Minibinder design against a bacterial Imm-5-like domain-containing protein

Target sequence: MRGGKKDSYMGDVGIIRKIDDIPELKDELIAAFDSKSHSHKAISCYSLLLAQHILDLTNMQPCDEINECFDISRKWQEGKARFQEARNVAFKLHRLAREEKDPIKVKVLRVMGQVAATPHVKRHALIASDYAITLINLMYPKNLEEVRKERKIQIELMKSVCCPRVPIDFN

Starting binder sequence: NEDEEESPSERREEQLEELEEELEIMKMEMNEMKKELRALMKMLKSSGGGNKKKLRKEILEVKKQLKELKKEYEKLKKERRALKQ

Modelled complex:
């Protein structure tokens, strides 16, 4: 069931067409994403956790542009950079993806581009999560158990940024 | 992990799929910026004097960024057209 009702503007981003997914787990991630306890900064934190997880999963050393993605996103979270600076990094990463010949690296760069775009529009975090599933589809063809593992990690990461940082304000 | 020797037709088809995805993502982002611009313009109409200067600056900045994004979008549409030939 693909969204069975009128979707929120935050919930259903069906842009990536060739994706072998588990719809129920995607819905669970979207529900966690839509939690009222999630600030835009919390969603950006999730996207950086996802980015690090993907680097670990693929055993990749970050190139300069990926390091820039982490650095500028953190600066934006701290109020030390404008979201436009992060979006410019996103453009660089997508240009690199268009030039890359290694299909695995293409997907990693697409994830990172969406992560860098998250300070501008938080919905990019969900697109990054979907690109991560397309990476799993490449690494483990026709293997929904690996998709299940990745989506559960994403859900866990999304919930982790909500509970300890956002709902509890001791200032 | 994957064999890199694709036929030219398969490589072009893959490139077209990637461009279509990127174009749709840019379209989504432009739509979000248009919504932001409309919200800022509505706030400008209802705001007081001091706040208006700040809002006008924000509106100009969003308009500039939207124009730059539209230029990139049009560039990618040209690349899509070239690949379809």
């Amino acid at each position: 069931m693909r969204g069975g009702k009128k979707d929120s503007y935050m919930g259903d981003v069906g842009i990536i067409r060739k994706i072998d997914d588990i719809p129920e787990l995607k819905d669970e991630l979207i529900a966690a994403f839509d939690s009222k306890s999630h600030s835009h900064k919390a969603i950006s934190c999730y996207s950086l956790l996802l980015a690090q997880h993907i680097l670990d999963l693929t055993n990749m050393q970050p190139c300069d542009e990926i390091n820039e993605c982490f650095d500028i996103s953190r600066k934006w979270q701290e109020g030390k950079a404008r979201f436009q600076e992060a979006r410019n990094v996103a453009f660089k990463l997508h240009r690199l993806a268009r030039e890359e010949k290694d299909p695995i690296k293409v997907k990693v760069l697409r994830v990172m581009g969406q992560v860098a775009a998250t300070p501008h529009v938080k919905r990019h975090a969900l697109i990054a999560s979907d690109y991560a599933i397309t990476l799993i589809n490449l690494m483990y063809p026709k293997n929904l158990e690996e998709v299940r593992k990745e989506r559960k990690i994403q859900i866990e990461l999304m919930k982790s940024v909500c509970c300890p940082r956002v709902p509890i304000d001791f200032n | 992990n994957e064999d890199e020797e694709e036929s030219p037709s398969e490589r072009r088809e893959e490139q077209l799929e990637e461009l279509e995805e990127e174009l749709e993502i840019m379209k989504m982002e432009m739509n979000e910026m248009k919504k932001e611009l409309r919200a800022l313009m509505k706030m400008l109409k209802s705001s007081g004097g001091g706040n208006k200067k700040k809002l006008r600056k924000e509106i100009l900045e969003v308009k500039k960024q939207l124009k730059e994004l539209k230029k990139e979008y049009e560039k990618l549409k040209k690349e899509r057209r070239a690949l379809k030939q």

All structures and binding changes described here were predicted computationally for each variant, not measured.

1. In silico, the E24A variant's affinity was on par with that of the starting design. E24, on the binder's first helix, had rested against target I15, and alanine kept that contact. The carboxylate therefore appeared to add little here. The starting sequence remained the working design.

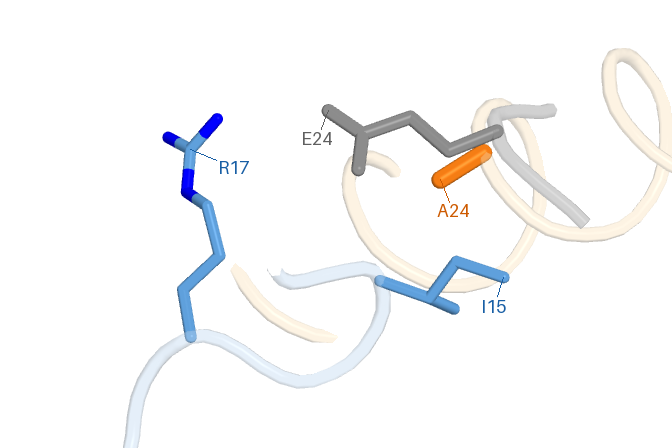
Binder change E24A beside target I15 and R17, with the old side chain in gray, the new one in orange and target residues in blue. These views use one predicted model apiece and draw its polar contacts as dashes; a bond that most other predictions lack is treated as absent in the text.

2. The N1Y, E22Q variant seemed, by prediction, to bind less strongly than the working design. Position 1, in the binder's terminal loop, had no stable target contact with either residue. On the first helix, E22 had formed salt bridges with target R98 and R110, whereas neutral glutamine only packed against and hydrogen-bonded to R110. Binder E29 also lost its packing against target R87. Removing a negative charge between two arginines was the likelier cause, though neither change was tested alone. Both were dropped.

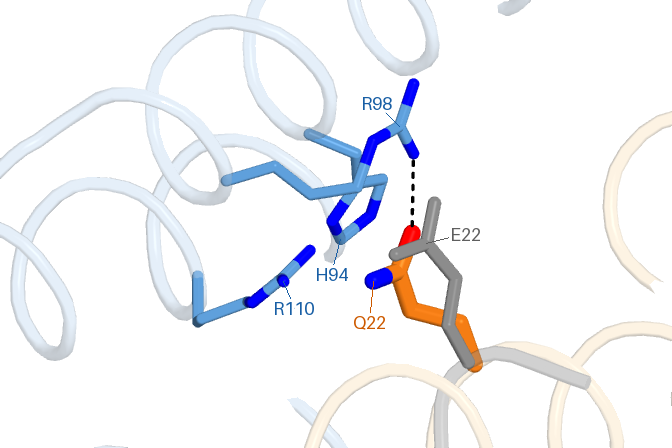
Binder change E22Q with target H94, R98 and R110.

3. With M28L on the binder, predicted affinity matched that of the working design. The first-helix methionine had lain against target R123, H124 and I127. The shorter, branched leucine kept the first two contacts but no longer reached I127, suggesting some latitude in the shape of this hydrophobic side chain. M28 stayed.

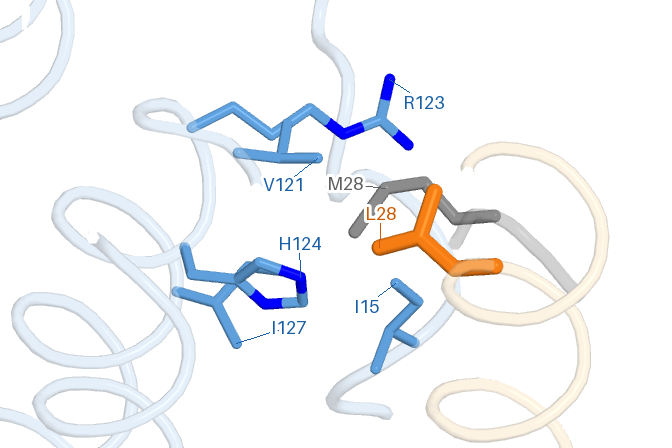
Binder change M28L among target I15, V121, R123, H124 and I127.

4. Against the target, the L69M, L76K variant was predicted to perform worse than the working design. On the binder's second helix, L69 had packed against target F91 and L76 against target R98. Methionine left F91 and only grazed target R87, while lysine put a positive charge near R98. Binder E29 lost its packing on R87 too. Either the missing hydrophobic contact or charge repulsion could have been responsible, and both leucines were retained.

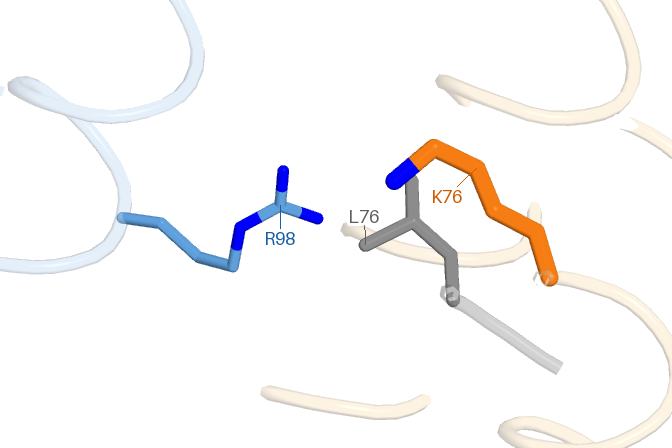
Binder change L76K next to target R98.

5. L19W was probably indistinguishable from the working design in predicted binding. L19, on the first helix, had only brushed target R98. The larger tryptophan packed against that arginine, but binder L76 lost its own contact with it. One contact may simply have replaced the other, and the change was not kept.

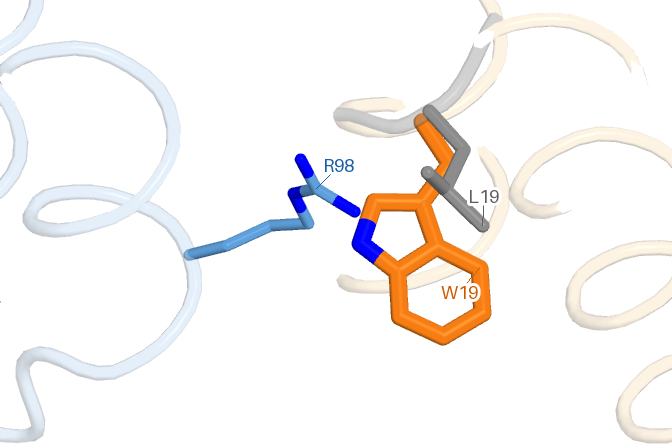
Binder change L19W next to target R98.

6. The computed affinity of the Q65N variant was level with that of the working design. Q65, on the second helix, had hydrogen-bonded to target R87, while the shorter asparagine only packed against it. Elsewhere, binder E17 gained a salt bridge with target K18, and binder M33 lost contact with R87. Either the hydrogen bond mattered little or these shifts balanced out. Q65 remained.

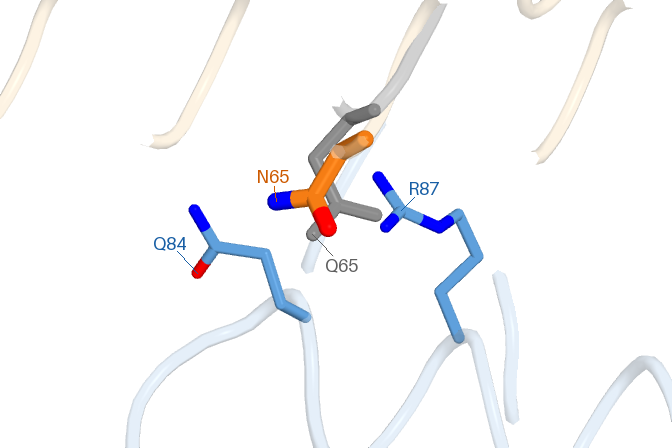
Binder change Q65N with target Q84 and R87.

7. It seemed from the prediction that the E22D, E58D variant bound more strongly than the working design. Aspartate at 22 preserved the salt bridges to target R98 and R110. On the second helix, E58 had made no lasting target contact, but D58 formed a salt bridge with R82 in a target loop. The first helix also adjusted its contacts: binder E21, E24 and I25 gained packing on target Y131, G14 and H94, respectively, while E17, I25 and E29 lost it on target K18, Y131 and R87. The added salt bridge and the altered fit were both plausible contributors, so neither change could take sole credit. This variant became the working design.

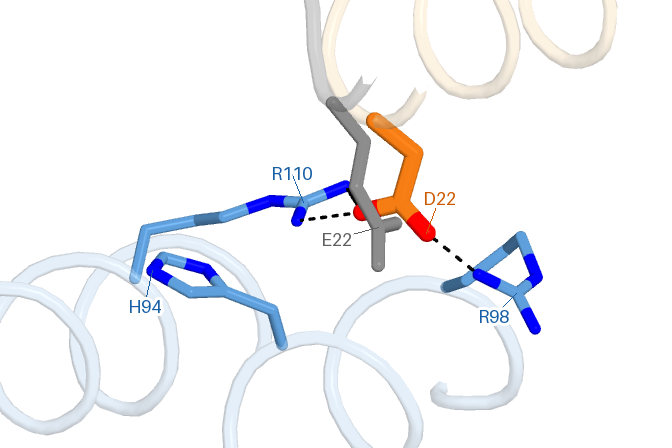
Binder change E22D with target H94, R98 and R110.

8. With N31K on the binder, predicted affinity decreased relative to the working design. Neither residue at this first-helix position held a consistent target contact, so local interactions did not explain the result. Farther away, binder E21 lost its packing on target Y131, and binder E72 lost its salt bridge with target R98. The effect may have been indirect, and N31 was retained.

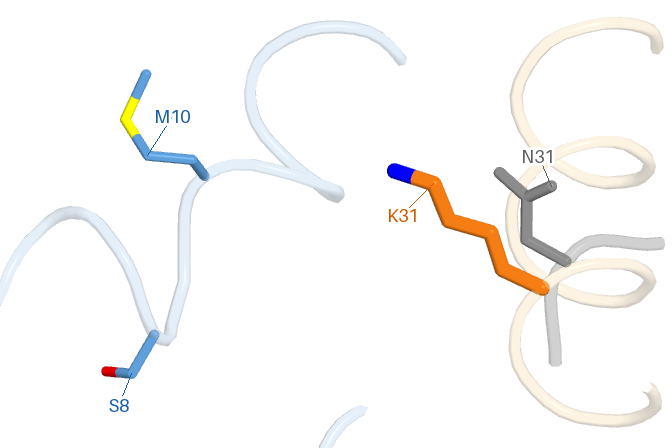
Binder change N31K with target S8 and M10.

9. The E32F, D58S variant performed far worse against the target than the working design in the prediction. E32, on the first helix, had packed against target V121 and H124 and hydrogen-bonded to H124. Phenylalanine touched target H120 and V121 but could not supply that bond. Serine at 58 gave up the salt bridge and scarcely reached target R82. Binder E29 gained a hydrogen bond to H120, while binder E21 lost packing on target Y131. Removing two acidic anchors probably caused the decline, in unknown shares. Both changes were discarded.

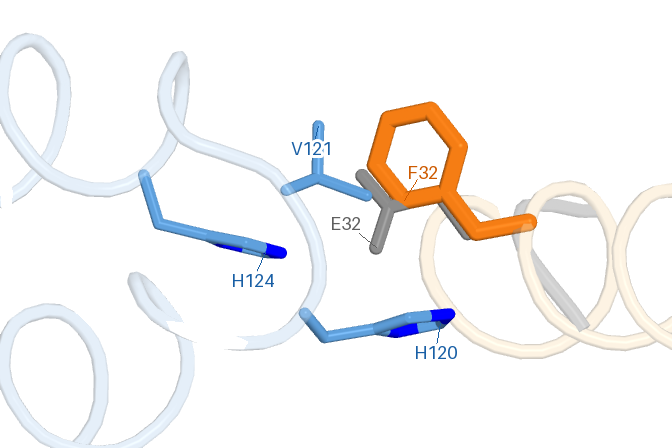
Binder change E32F with target H120, V121 and H124.

10. E21I was predicted to be much looser than the working design. E21, on the first helix, had packed against target I15 and Y131 and hydrogen-bonded to Y131. Isoleucine, which has no polar group on its side chain, touched target I16 instead, and the binder shifted on the target. Binder E24 lost target G14, I25 lost target H94 and R110, and K57 came near the like charge of target R82, although E29 gained contacts with target H120. This single change suggested that E21 helped hold the helix in position, and the glutamate stayed.

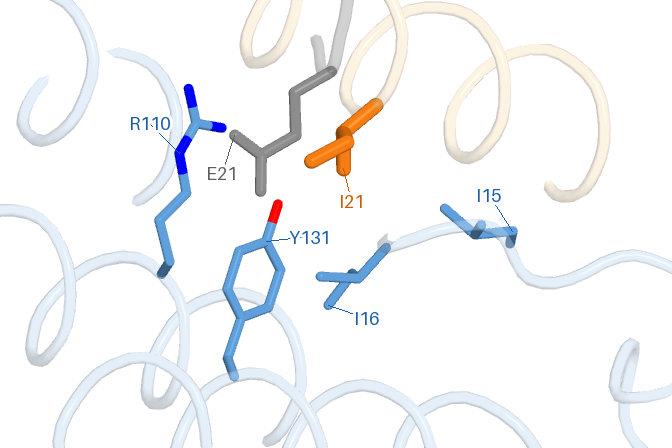
Binder change E21I with target I15, I16, R110 and Y131.

11. In silico, the E18N, L76F variant's affinity declined relative to the working design. E18, on the first helix, had lightly touched target R98, V106 and R110, and asparagine skimmed only the two arginines. Phenylalanine at 76 packed against R98 as leucine had. These small differences did not clearly account for the decline, though losing a negative charge near the arginines, with no new packing in return, may have contributed. Neither change was carried forward.

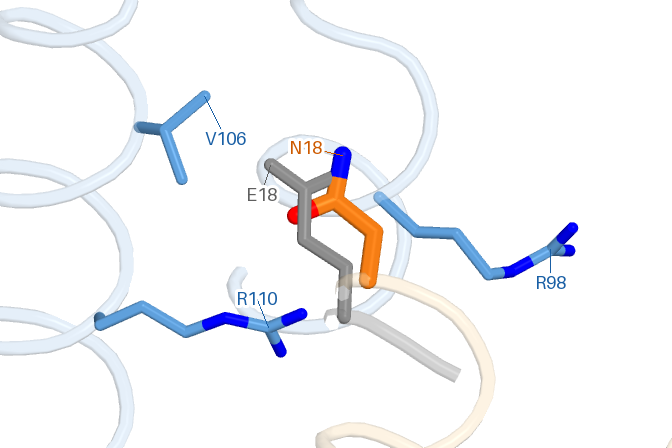
Binder change E18N with target R98, V106 and R110.

12. The E21Y, I25W variant appeared in the prediction to bind far less strongly than the working design. Tyrosine at 21 kept the packing on target I15 and Y131 but lacked the hydrogen bond to Y131. One helical turn along, I25 had contacted target I15, H94 and R110, whereas tryptophan lay against target F91 and H94. Binder E24 lost target G14, and E32 lost its hold on target H124. New contacts from binder E17, E18 and E29 to target K18, K107 and H120 evidently did not compensate. Two bulky rings may have unseated the helix, but replacing E21 alone had already been very costly, so the tryptophan's role was uncertain. Both changes were dropped.

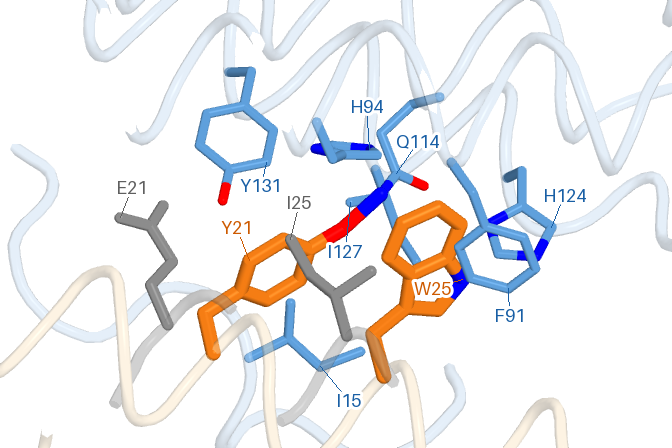
Binder changes E21Y and I25W among target I15, F91, H94, H124 and Y131.

13. With E18M and E29I on the binder, predicted affinity increased over the working design. Methionine at 18 turned glancing contacts into packing against target R98 and V106. E29, also on the first helix, had touched target F91 and hydrogen-bonded to target H124. Isoleucine gave up that bond but packed against target R87, F91 and H124. Both sites plausibly suited nonpolar side chains, which can cover valine, aromatic rings and the aliphatic stems of arginines. The two contributions were not separated, and the pair entered the working design.

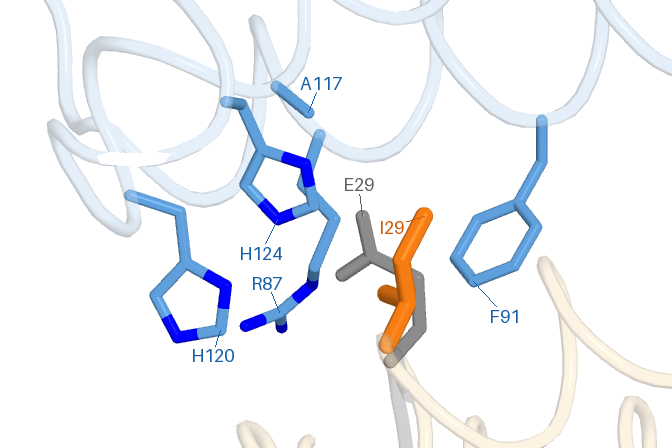
Binder change E29I with target R87, F91, H120 and H124.

14. Against the target, the R11Q, M33R variant was predicted to fare much worse than the working design. Position 11, early in the first helix, made no stable target contact before or after. M33, farther along, had packed against target R87 and F91. Arginine lost F91 and, while still touching R87, brought a like charge close to it. Binder I29 lost both R87 and F91, and binder E36 lost a hydrogen bond to target H120, though binder M26 picked up F91. Repulsion and disrupted packing around position 33 were the likeliest explanation, but M33R was not tested alone. Neither change was kept.

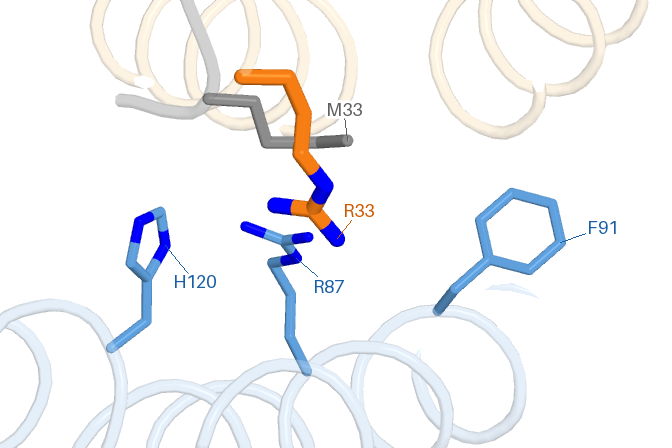
Binder change M33R with target R87, F91 and H120.

15. Q15R was probably tighter than the working design, according to the prediction. Q15, on the first helix, had no persistent target contact. The longer arginine formed a salt bridge with target E99 and a hydrogen bond to the backbone of target R98, while binder E17 lost its salt bridge with target K18. The positive charge likely helped because it reached an acidic partner beside the target's arginines. The change was kept.

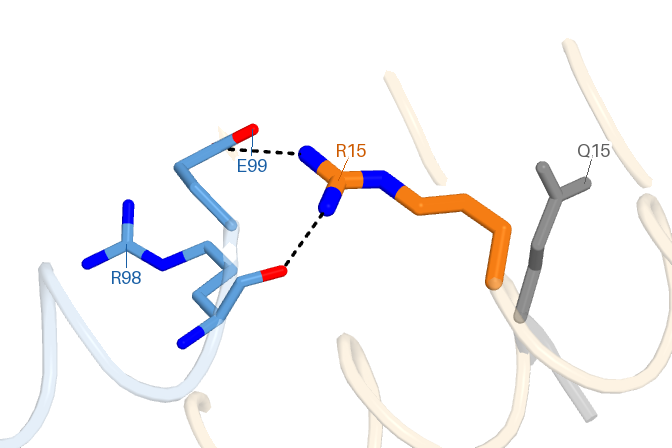
Binder change Q15R with target R98 and E99.

The best design overall was variant 15, carrying Q15R, E18M, E22D, E29I and E58D. Its modelled interface was confident, and its predicted binding was far better than that of the starting design.

Final binder sequence: NEDEEESPSERREERLEMLEEDLEIMKMIMNEMKKELRALMKMLKSSGGGNKKKLRKDILEVKKQLKELKKEYEKLKKERRALKQ

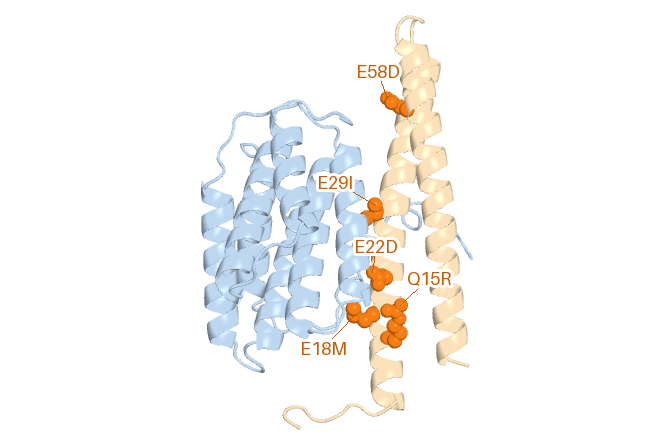
The whole final complex, with the target in pale blue, the binder in pale orange and side chains that differ from the start as orange spheres.

The predictions favored acidic binder side chains facing this target's arginines. In the final model, D22 paired with target R98 and R110, D58 and E61 with R82, E36 with R87, and E72 with R95 and R98, although E36, E61 and E72 were never varied. Binder E21, bonded to target Y131 and R110, had the clearest support from a single change, and E32 at target H124 also looked worth keeping. An added positive charge was favored at binder position 15, where arginine could reach target E99.

Between these polar anchors, the predictions favored medium-sized hydrophobic side chains: M18 against target R98 and V106, I25 against I15 and H94, I29 and L69 against F91, M33 against R87, and L76 against R98. Binder positions 19, 24, 28 and 65 tolerated the substitutions tried. The predictions argued against replacing E21 and against lysine at 31. With less certainty, because these changes came in pairs, they also argued against removing the acid at 22, 32 or 58, putting a bulky ring at 25, or placing a positive charge at 33 or 76 beside the target's arginines.